# Nanobody variants against ribosome hibernation promoting factor

The target is bacterial ribosome hibernation promoting factor.

Target sequence: MSNNPHVINVGLTFRNVEATDAIKSYATEKITHCLEKFVHQDTEAHVVLRVEKNRQIAEVTFHLNGAHFNGKEESADLYAAIDALVDSLGHQLRKHKEKLTSHH

Starting nanobody, numbered sequentially along the chain: QLQLVESGGGLVQAGGSLRLSCTASGFKIVMGWFRQGPGKEREFVASIKILSGKAYYADSVKGRFTISRDNAKNTLYLQMNSLKSEDTAVYYCAASSVNTLSSPKRAQYWGKGTRVTVSS

The predicted pose of the binder on its target:
Amino acid sequence: MSNNPHVINVGLTFRNVEATDAIKSYATEKITHCLEKFVHQDTEAHVVLRVEKNRQIAEVTFHLNGAHFNGKEESADLYAAIDALVDSLGHQLRKHKEKLTSHH
Amino acid sequence: QLQLVESGGGLVQAGGSLRLSCTASGFKIVMGWFRQGPGKEREFVASIKILSGKAYYADSVKGRFTISRDNAKNTLYLQMNSLKSEDTAVYYCAASSVNTLSSPKRAQYWGKGTRVTVSS
């Protein structure tokens, strides 16, 4: 027995942010956890983490089931920006899935 | 960049227990255990998602082995109960930055291994 979910590969880009192992692991795991509930094939996502003055911004882009998705959130704290991004994506993905499954 | 150090292997009688440990730091989101018995290929034993704690097991060990982690200590554990002679192997700690670790090819980092010998 093993669970064989589809592979989700997250590419990270950092702008004006130190790319520590802690934030790389946090962002990657949060994004993959969110996406793995919805993917039906191996998927790549691109995440940008950046700082502009006192704005801390997390962005993501990916394709899912033939559709293109993106998201952007900001906060005073980069970990909080990632959390907000994941929450926003989760809502978007659930609504997209509900539309598809309700018409089958 | 990521180092994995296993410990806890040894000689134990069938029916006994052992707990393996693996310390790791660095970028990873899944960790797990693989094993390689004499003359065999390395096979999946168990894995765990670091953030959520969700665990996965090979059928051959389900119910007997428990994987866990202590994120504060960067330590992965494998509690092995009701050991059988078939469990004799070198056990390897593994880590990955992708969301799954169900086969050796998904592992990006490996420890040196710790030997477990189960005598009858």

All structures and binding effects here are computed predictions, and it would take experiments to confirm them.

## The target's helix and N-terminal segment

The first candidate combines I50→Y and V98→G. Binder I50, in CDR2, only grazes E29 on the target helix, while V98, in CDR3, rests against V7 in the target's N-terminal loop. The predicted affinity conferred by the pair trails that of the starting design, which remains the current lead. The variant cannot be placed reliably on the target. Glycine removes a hydrophobic side chain and tyrosine adds bulk, so either could be responsible.

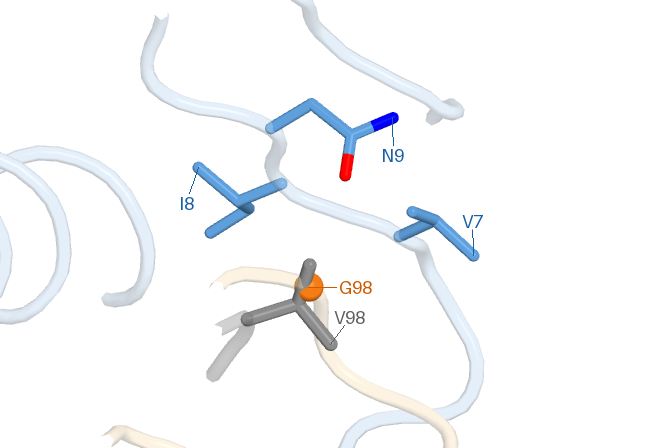
V98→G beside target V7, I8 and N9, with the old side chain in gray, the new residue in orange and target residues in blue. Each close-up shows one of several predicted models, with close polar atoms joined by dashes; only those that persist from model to model count as bonds in the text.

F27→Q and I50→T come as a pair. In CDR1, binder F27 lies across K24, S25 and T28 of the target helix, whereas I50 has only its marginal contact with target E29. The read on this pair is a probable loss in predicted affinity. No dependable binding geometry emerges. Both mutations make a hydrophobic position polar, and their effects cannot be separated.

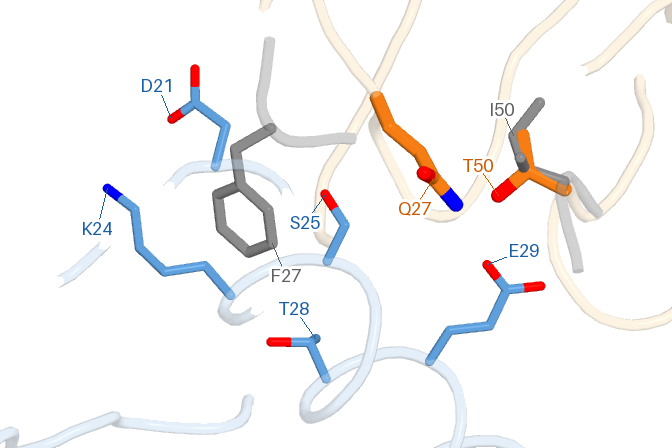
F27→Q and I50→T, overlaid on the earlier design's pose, with target D21, K24, S25, T28 and E29.

F27→W, made alone, enlarges the binder ring that covers target K24, S25 and T28. The binder with this mutation is predicted to underperform the current lead. Its placement is uncertain, so no new contacts can be assigned. Aromatic character is apparently not enough, and the indole may fit this stretch of helix less well than a phenyl ring.

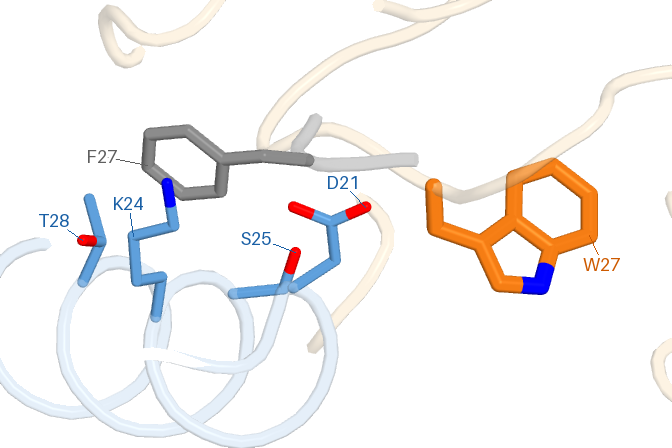
F27→W, overlaid on the earlier design's pose, with target D21, K24, S25 and T28.

Another candidate carries L51→W and T100→L. Binder L51 makes a backbone hydrogen bond to target E29 and leans on E29 and K30, while binder T100 touches P5 in the target loop. The modelled affinity with these mutations falls short of the current lead's. The complex has no trustworthy arrangement. Both replacements are larger, so crowding at either site is plausible.

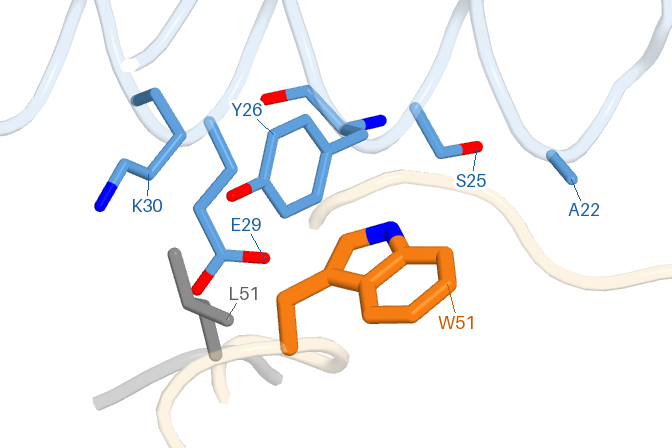
L51→W with target A22, S25, Y26, E29 and K30.

G26→Y puts a ring on a CDR1 glycine that only brushes target D21. The prediction for this mutation is probably a loss in affinity. Where the tyrosine would sit is unresolved. Glycine allows backbone angles that other residues disfavor, and the loop may rely on that freedom to position binder F27.

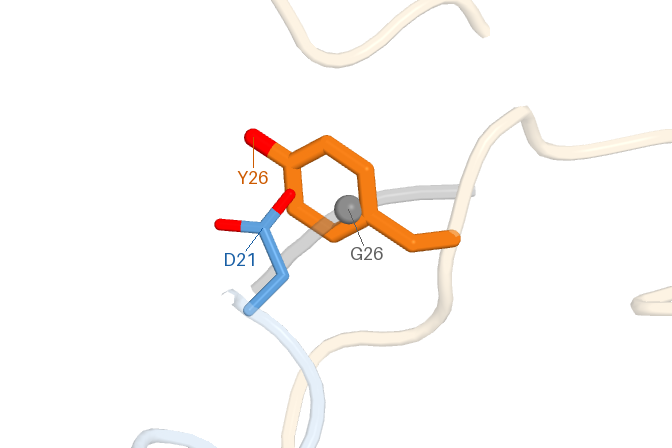
G26→Y, superimposed on the earlier design's pose, near target D21.

G26→N and F27→N change both the binder glycine near target D21 and the ring lying on target K24, S25 and T28. The binder with both asparagines is expected to bind less well than the current lead. It settles into no convincing position. Loss of the glycine, the ring or both could account for this, in keeping with the earlier mutations at these sites.

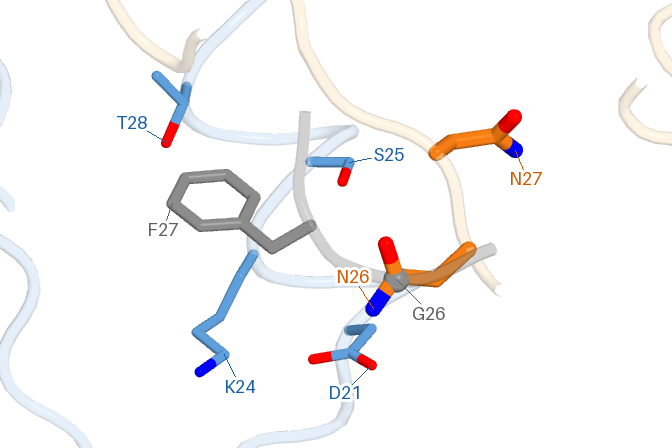
G26→N and F27→N, superimposed on the earlier design's pose, with target D21, K24, S25 and T28.

## Polar contacts around target E36

F27→E is paired with N99→Y. Binder F27 covers target K24, S25 and T28. Binder N99, in CDR3, hydrogen bonds to target E36 and the backbone of H6 and I8, and nestles against I8 and T32. The computed affinity conferred by the pair is below that of the current lead. The new contacts cannot be established. Glutamate puts a charge where a ring lay, and tyrosine is unlikely to reproduce the bonds of a short amide, so both may contribute.

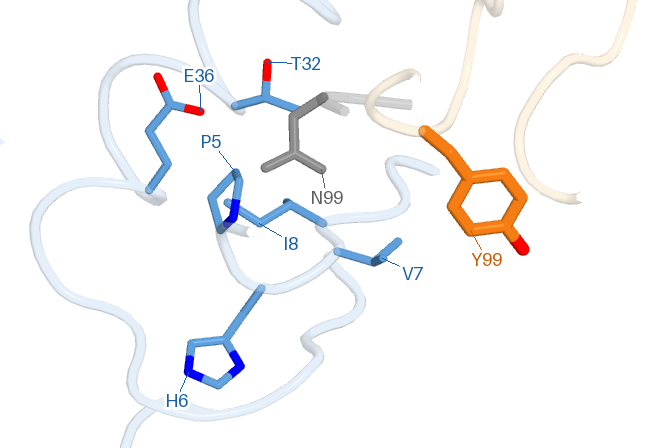
N99→Y, placed on the earlier design's pose, with target P5, H6, V7, I8, T32 and E36.

K49→H replaces the CDR2 lysine that forms a salt bridge with target E36. The likely result is a loss in predicted affinity. Although the modelled complex is too uncertain to inspect, histidine is shorter than lysine and mostly uncharged at neutral pH, so it probably cannot maintain the bridge.

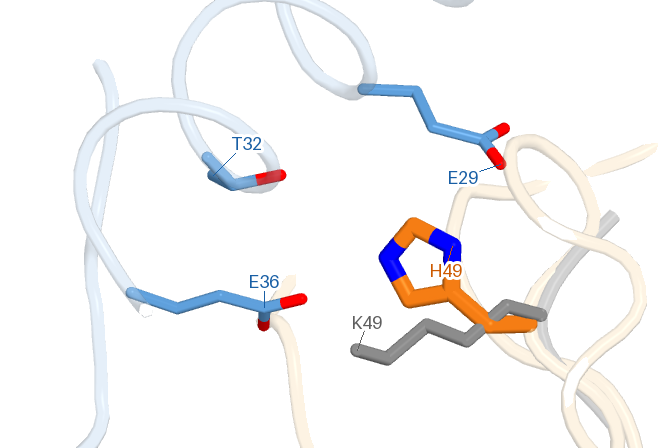
K49→H, placed on the earlier design's pose, with target E29, T32 and E36.

N99→I changes only the binder asparagine that links the target's H6 and I8 backbone to T32 and E36 on its helix. The binder with isoleucine is predicted to underperform the current lead. No reliable placement is found. Isoleucine is of similar size but branches closer to the backbone and has no side-chain hydrogen bonds to offer, which suggests that this site needs the amide's polarity and shape.

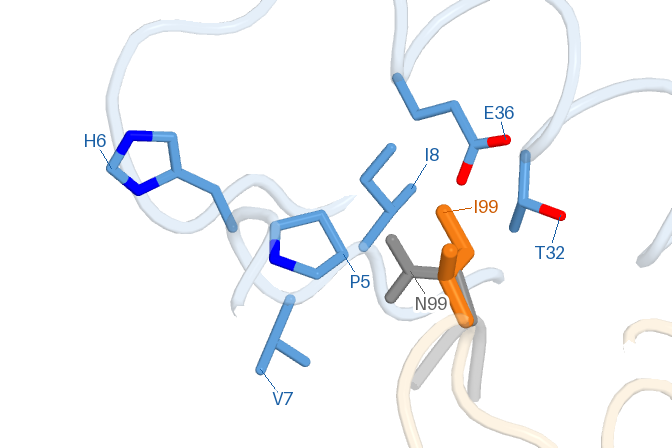
N99→I, overlaid on the earlier design's pose, with target P5, H6, V7, I8, T32 and E36.

## The helix face around target E29

S52→Y alters a CDR2 serine whose contact is a backbone hydrogen bond to target E29. The predicted affinity conferred by S52→Y far exceeds that of the current lead, and this candidate takes its place. Binder Y52 keeps the hydrogen bond and lays its ring against target E29, K30 and H33. Elsewhere, binder V98 gains contact with N9 on the target strand. The ring probably covers helix surface that serine cannot reach, including the histidine and the aliphatic stems of the charged residues.

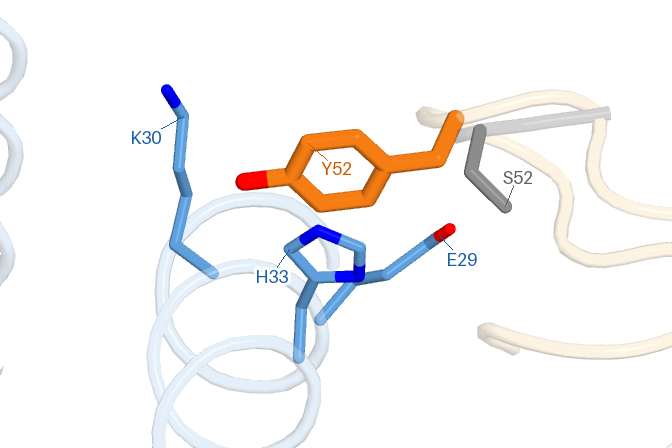
S52→Y with target E29, K30 and H33.

With Y52 in place, a candidate adds I29→F and K49→R. Binder I29, in CDR1, sits against target S25, T28 and E29, and binder K49 pairs with target E36. The read on these mutations is a large loss in predicted affinity.

Binder F29 contacts target T28, E29 and T32, while R49 lies against target E29 and forms salt bridges with E29 and E36. Binder F27 gains a backbone hydrogen bond to target D21 but leaves T28. Binder L51 loses its backbone bond to target E29 and its contact with K30. The larger side chains may push their neighbors out of register, although neither can be singled out. An added salt bridge does not guarantee a better interface.

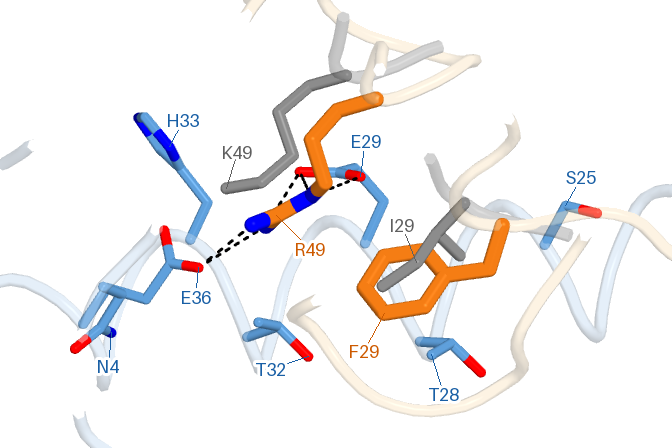
I29→F and K49→R with target N4, S25, T28, E29, T32, H33 and E36.

## CDR3 and the target's N-terminal loop

T100→Y changes a binder threonine that, in the current lead, rests on target V7. The binder with this tyrosine is expected to bind more weakly than the current lead. Y100 reaches both P5 and V7 of the target, so the contacts do not explain the drop. A bulky ring may simply be harder for this loop to accommodate.

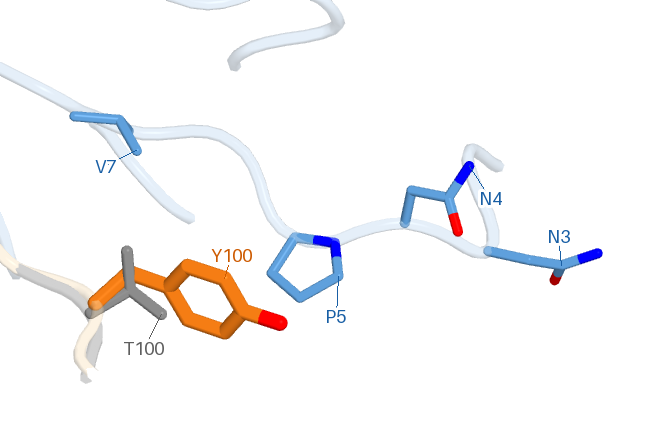
T100→Y with target N3, N4, P5 and V7.

R106→L replaces a CDR3 arginine that also lies against target V7. The modelled affinity conferred by leucine exceeds that of the current lead, and the mutation is carried forward with Y52. Binder L106 keeps the contact with target V7, and binder T100 picks up target P5. A nonpolar side chain plausibly suits a valine neighbor better than a long, charged one that is costly to shield from water.

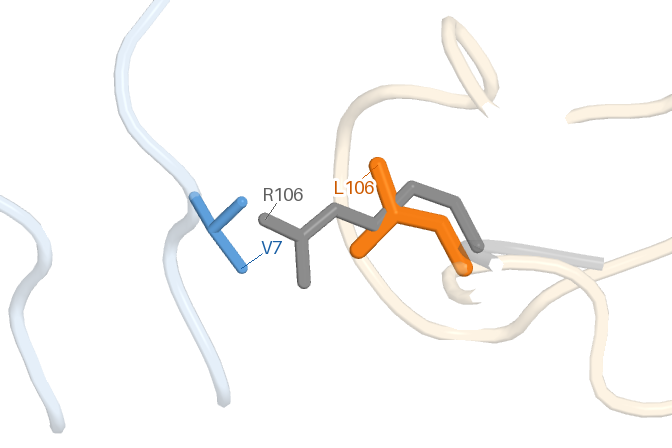
R106→L beside target V7.

S102→A removes the hydroxyl from a binder serine that now sits against target N4. The prediction is probably no real difference in affinity, and the current lead is unchanged. Binder A102 only skims target N3, which binder Y56 now contacts as well. The hydroxyl appears dispensable here, or its loss is offset by the new contact.

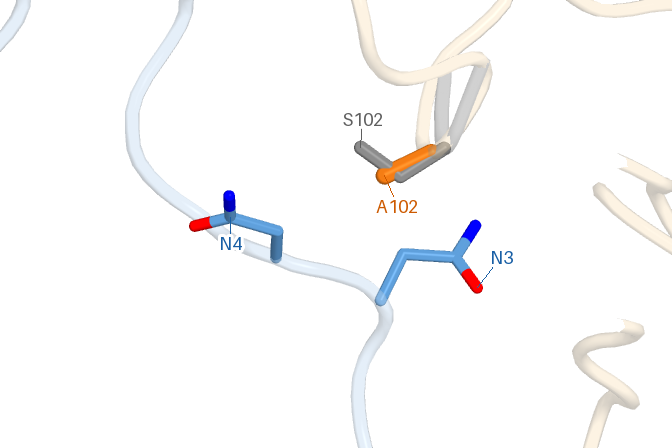
S102→A with target N3 and N4.

## The margins of the helix and loop contacts

I50→H changes the binder isoleucine that has only a glancing contact with target E29. The binder with histidine is predicted to underperform the current lead. H50 makes a backbone hydrogen bond to target E29, and binder Y56 gains target N4 and P5. However, binder F27 loses target K24 and T28, and binder K28 loses its backbone bond to target S25. The gains around CDR2 seem to come at the expense of CDR1's hold on the helix.

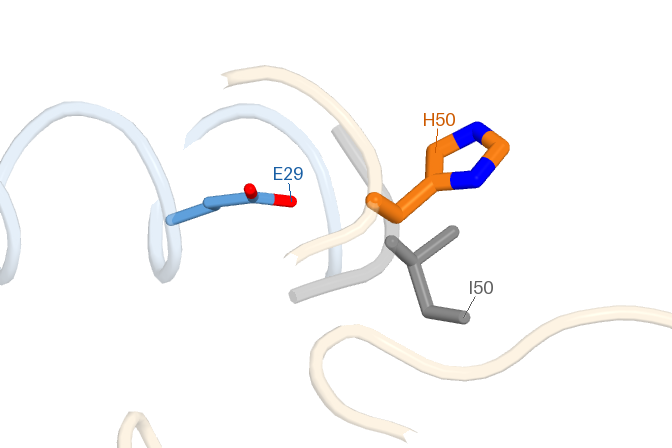
I50→H beside target E29.

S97→Q and S102→A are made together in CDR3. Binder S97 lies just within reach of target T28, and binder S102 touches target N4. The computed affinity conferred by the pair exceeds that of the current lead, and both mutations are kept.

Binder Q97 still only grazes target T28. Binder A102 and Y56 meet target N3, and binder T100 hydrogen bonds to that residue's backbone. Binder F27 gains target D21, while binder T100 and L106 both lose target V7. Since S102→A alone makes little difference to the same lead, the gain probably depends on Q97, by itself or together with A102. The glutamine's own contacts do not explain it, and a shift in the loop is one possibility.

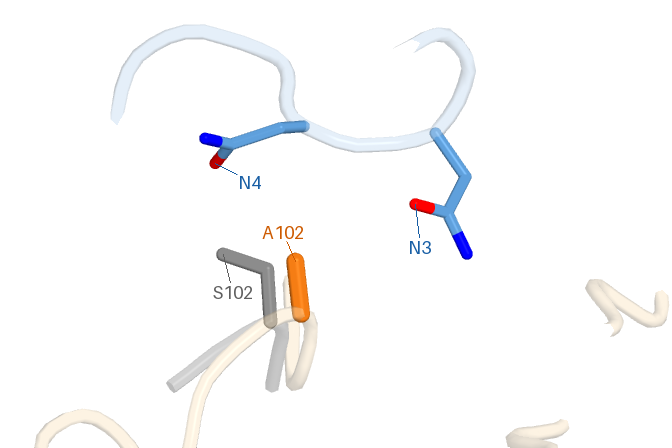
S102→A, from the paired candidate, with target N3 and N4.

## The whole interface

The best design overall carries S52→Y, S97→Q, S102→A and R106→L. Its predicted binding is far better than that of the starting design, and its interface is modelled with confidence.

Final sequence: QLQLVESGGGLVQAGGSLRLSCTASGFKIVMGWFRQGPGKEREFVASIKILYGKAYYADSVKGRFTISRDNAKNTLYLQMNSLKSEDTAVYYCAASQVNTLASPKLAQYWGKGTRVTVSS

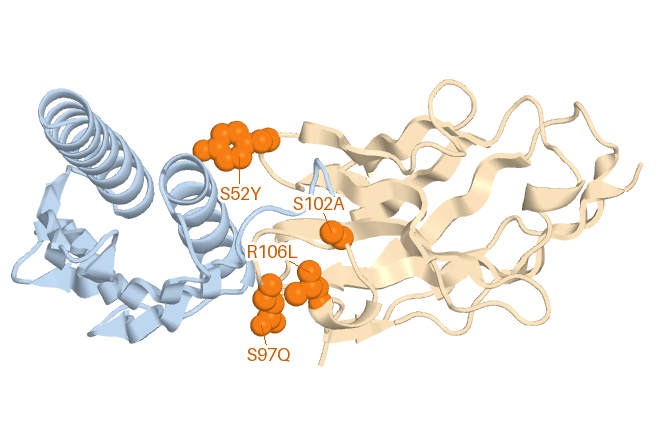
The whole final complex, with the target in pale blue, the binder in pale orange and side chains that differ from the start as orange spheres.

Along the target helix, the predictions favor well-fitted hydrophobic and aromatic side chains, supported by backbone hydrogen bonds from binder K28 to target S25 and from binder positions 50 to 52 to target E29. Binder F27 spans target L12, D21, K24, S25 and T28, and the aliphatic I29 and L51 continue the coverage. Tyrosine at binder position 52, against target E29, K30 and H33, gives the largest predicted gain.

Around target E36, they favor a long, positive lysine at binder position 49 and a compact amide at 99, which also bonds to the target's H6 and I8 backbone. Along the target's N-terminal loop and strand, the preferred binder has a hydrophobic V98, a small T100, leucine over arginine at 106, and Q97 together with A102.

The predictions argue against larger rings at binder positions 26, 27 and 100, histidine at 49 or 50, and isoleucine at 99. Polar replacements for F27, glycine at 98 and added bulk at 29, 49, 51 or 99 also fare poorly, but appear only in pairs, so their individual costs are uncertain. A new contact is best judged alongside whatever it displaces elsewhere on the helix.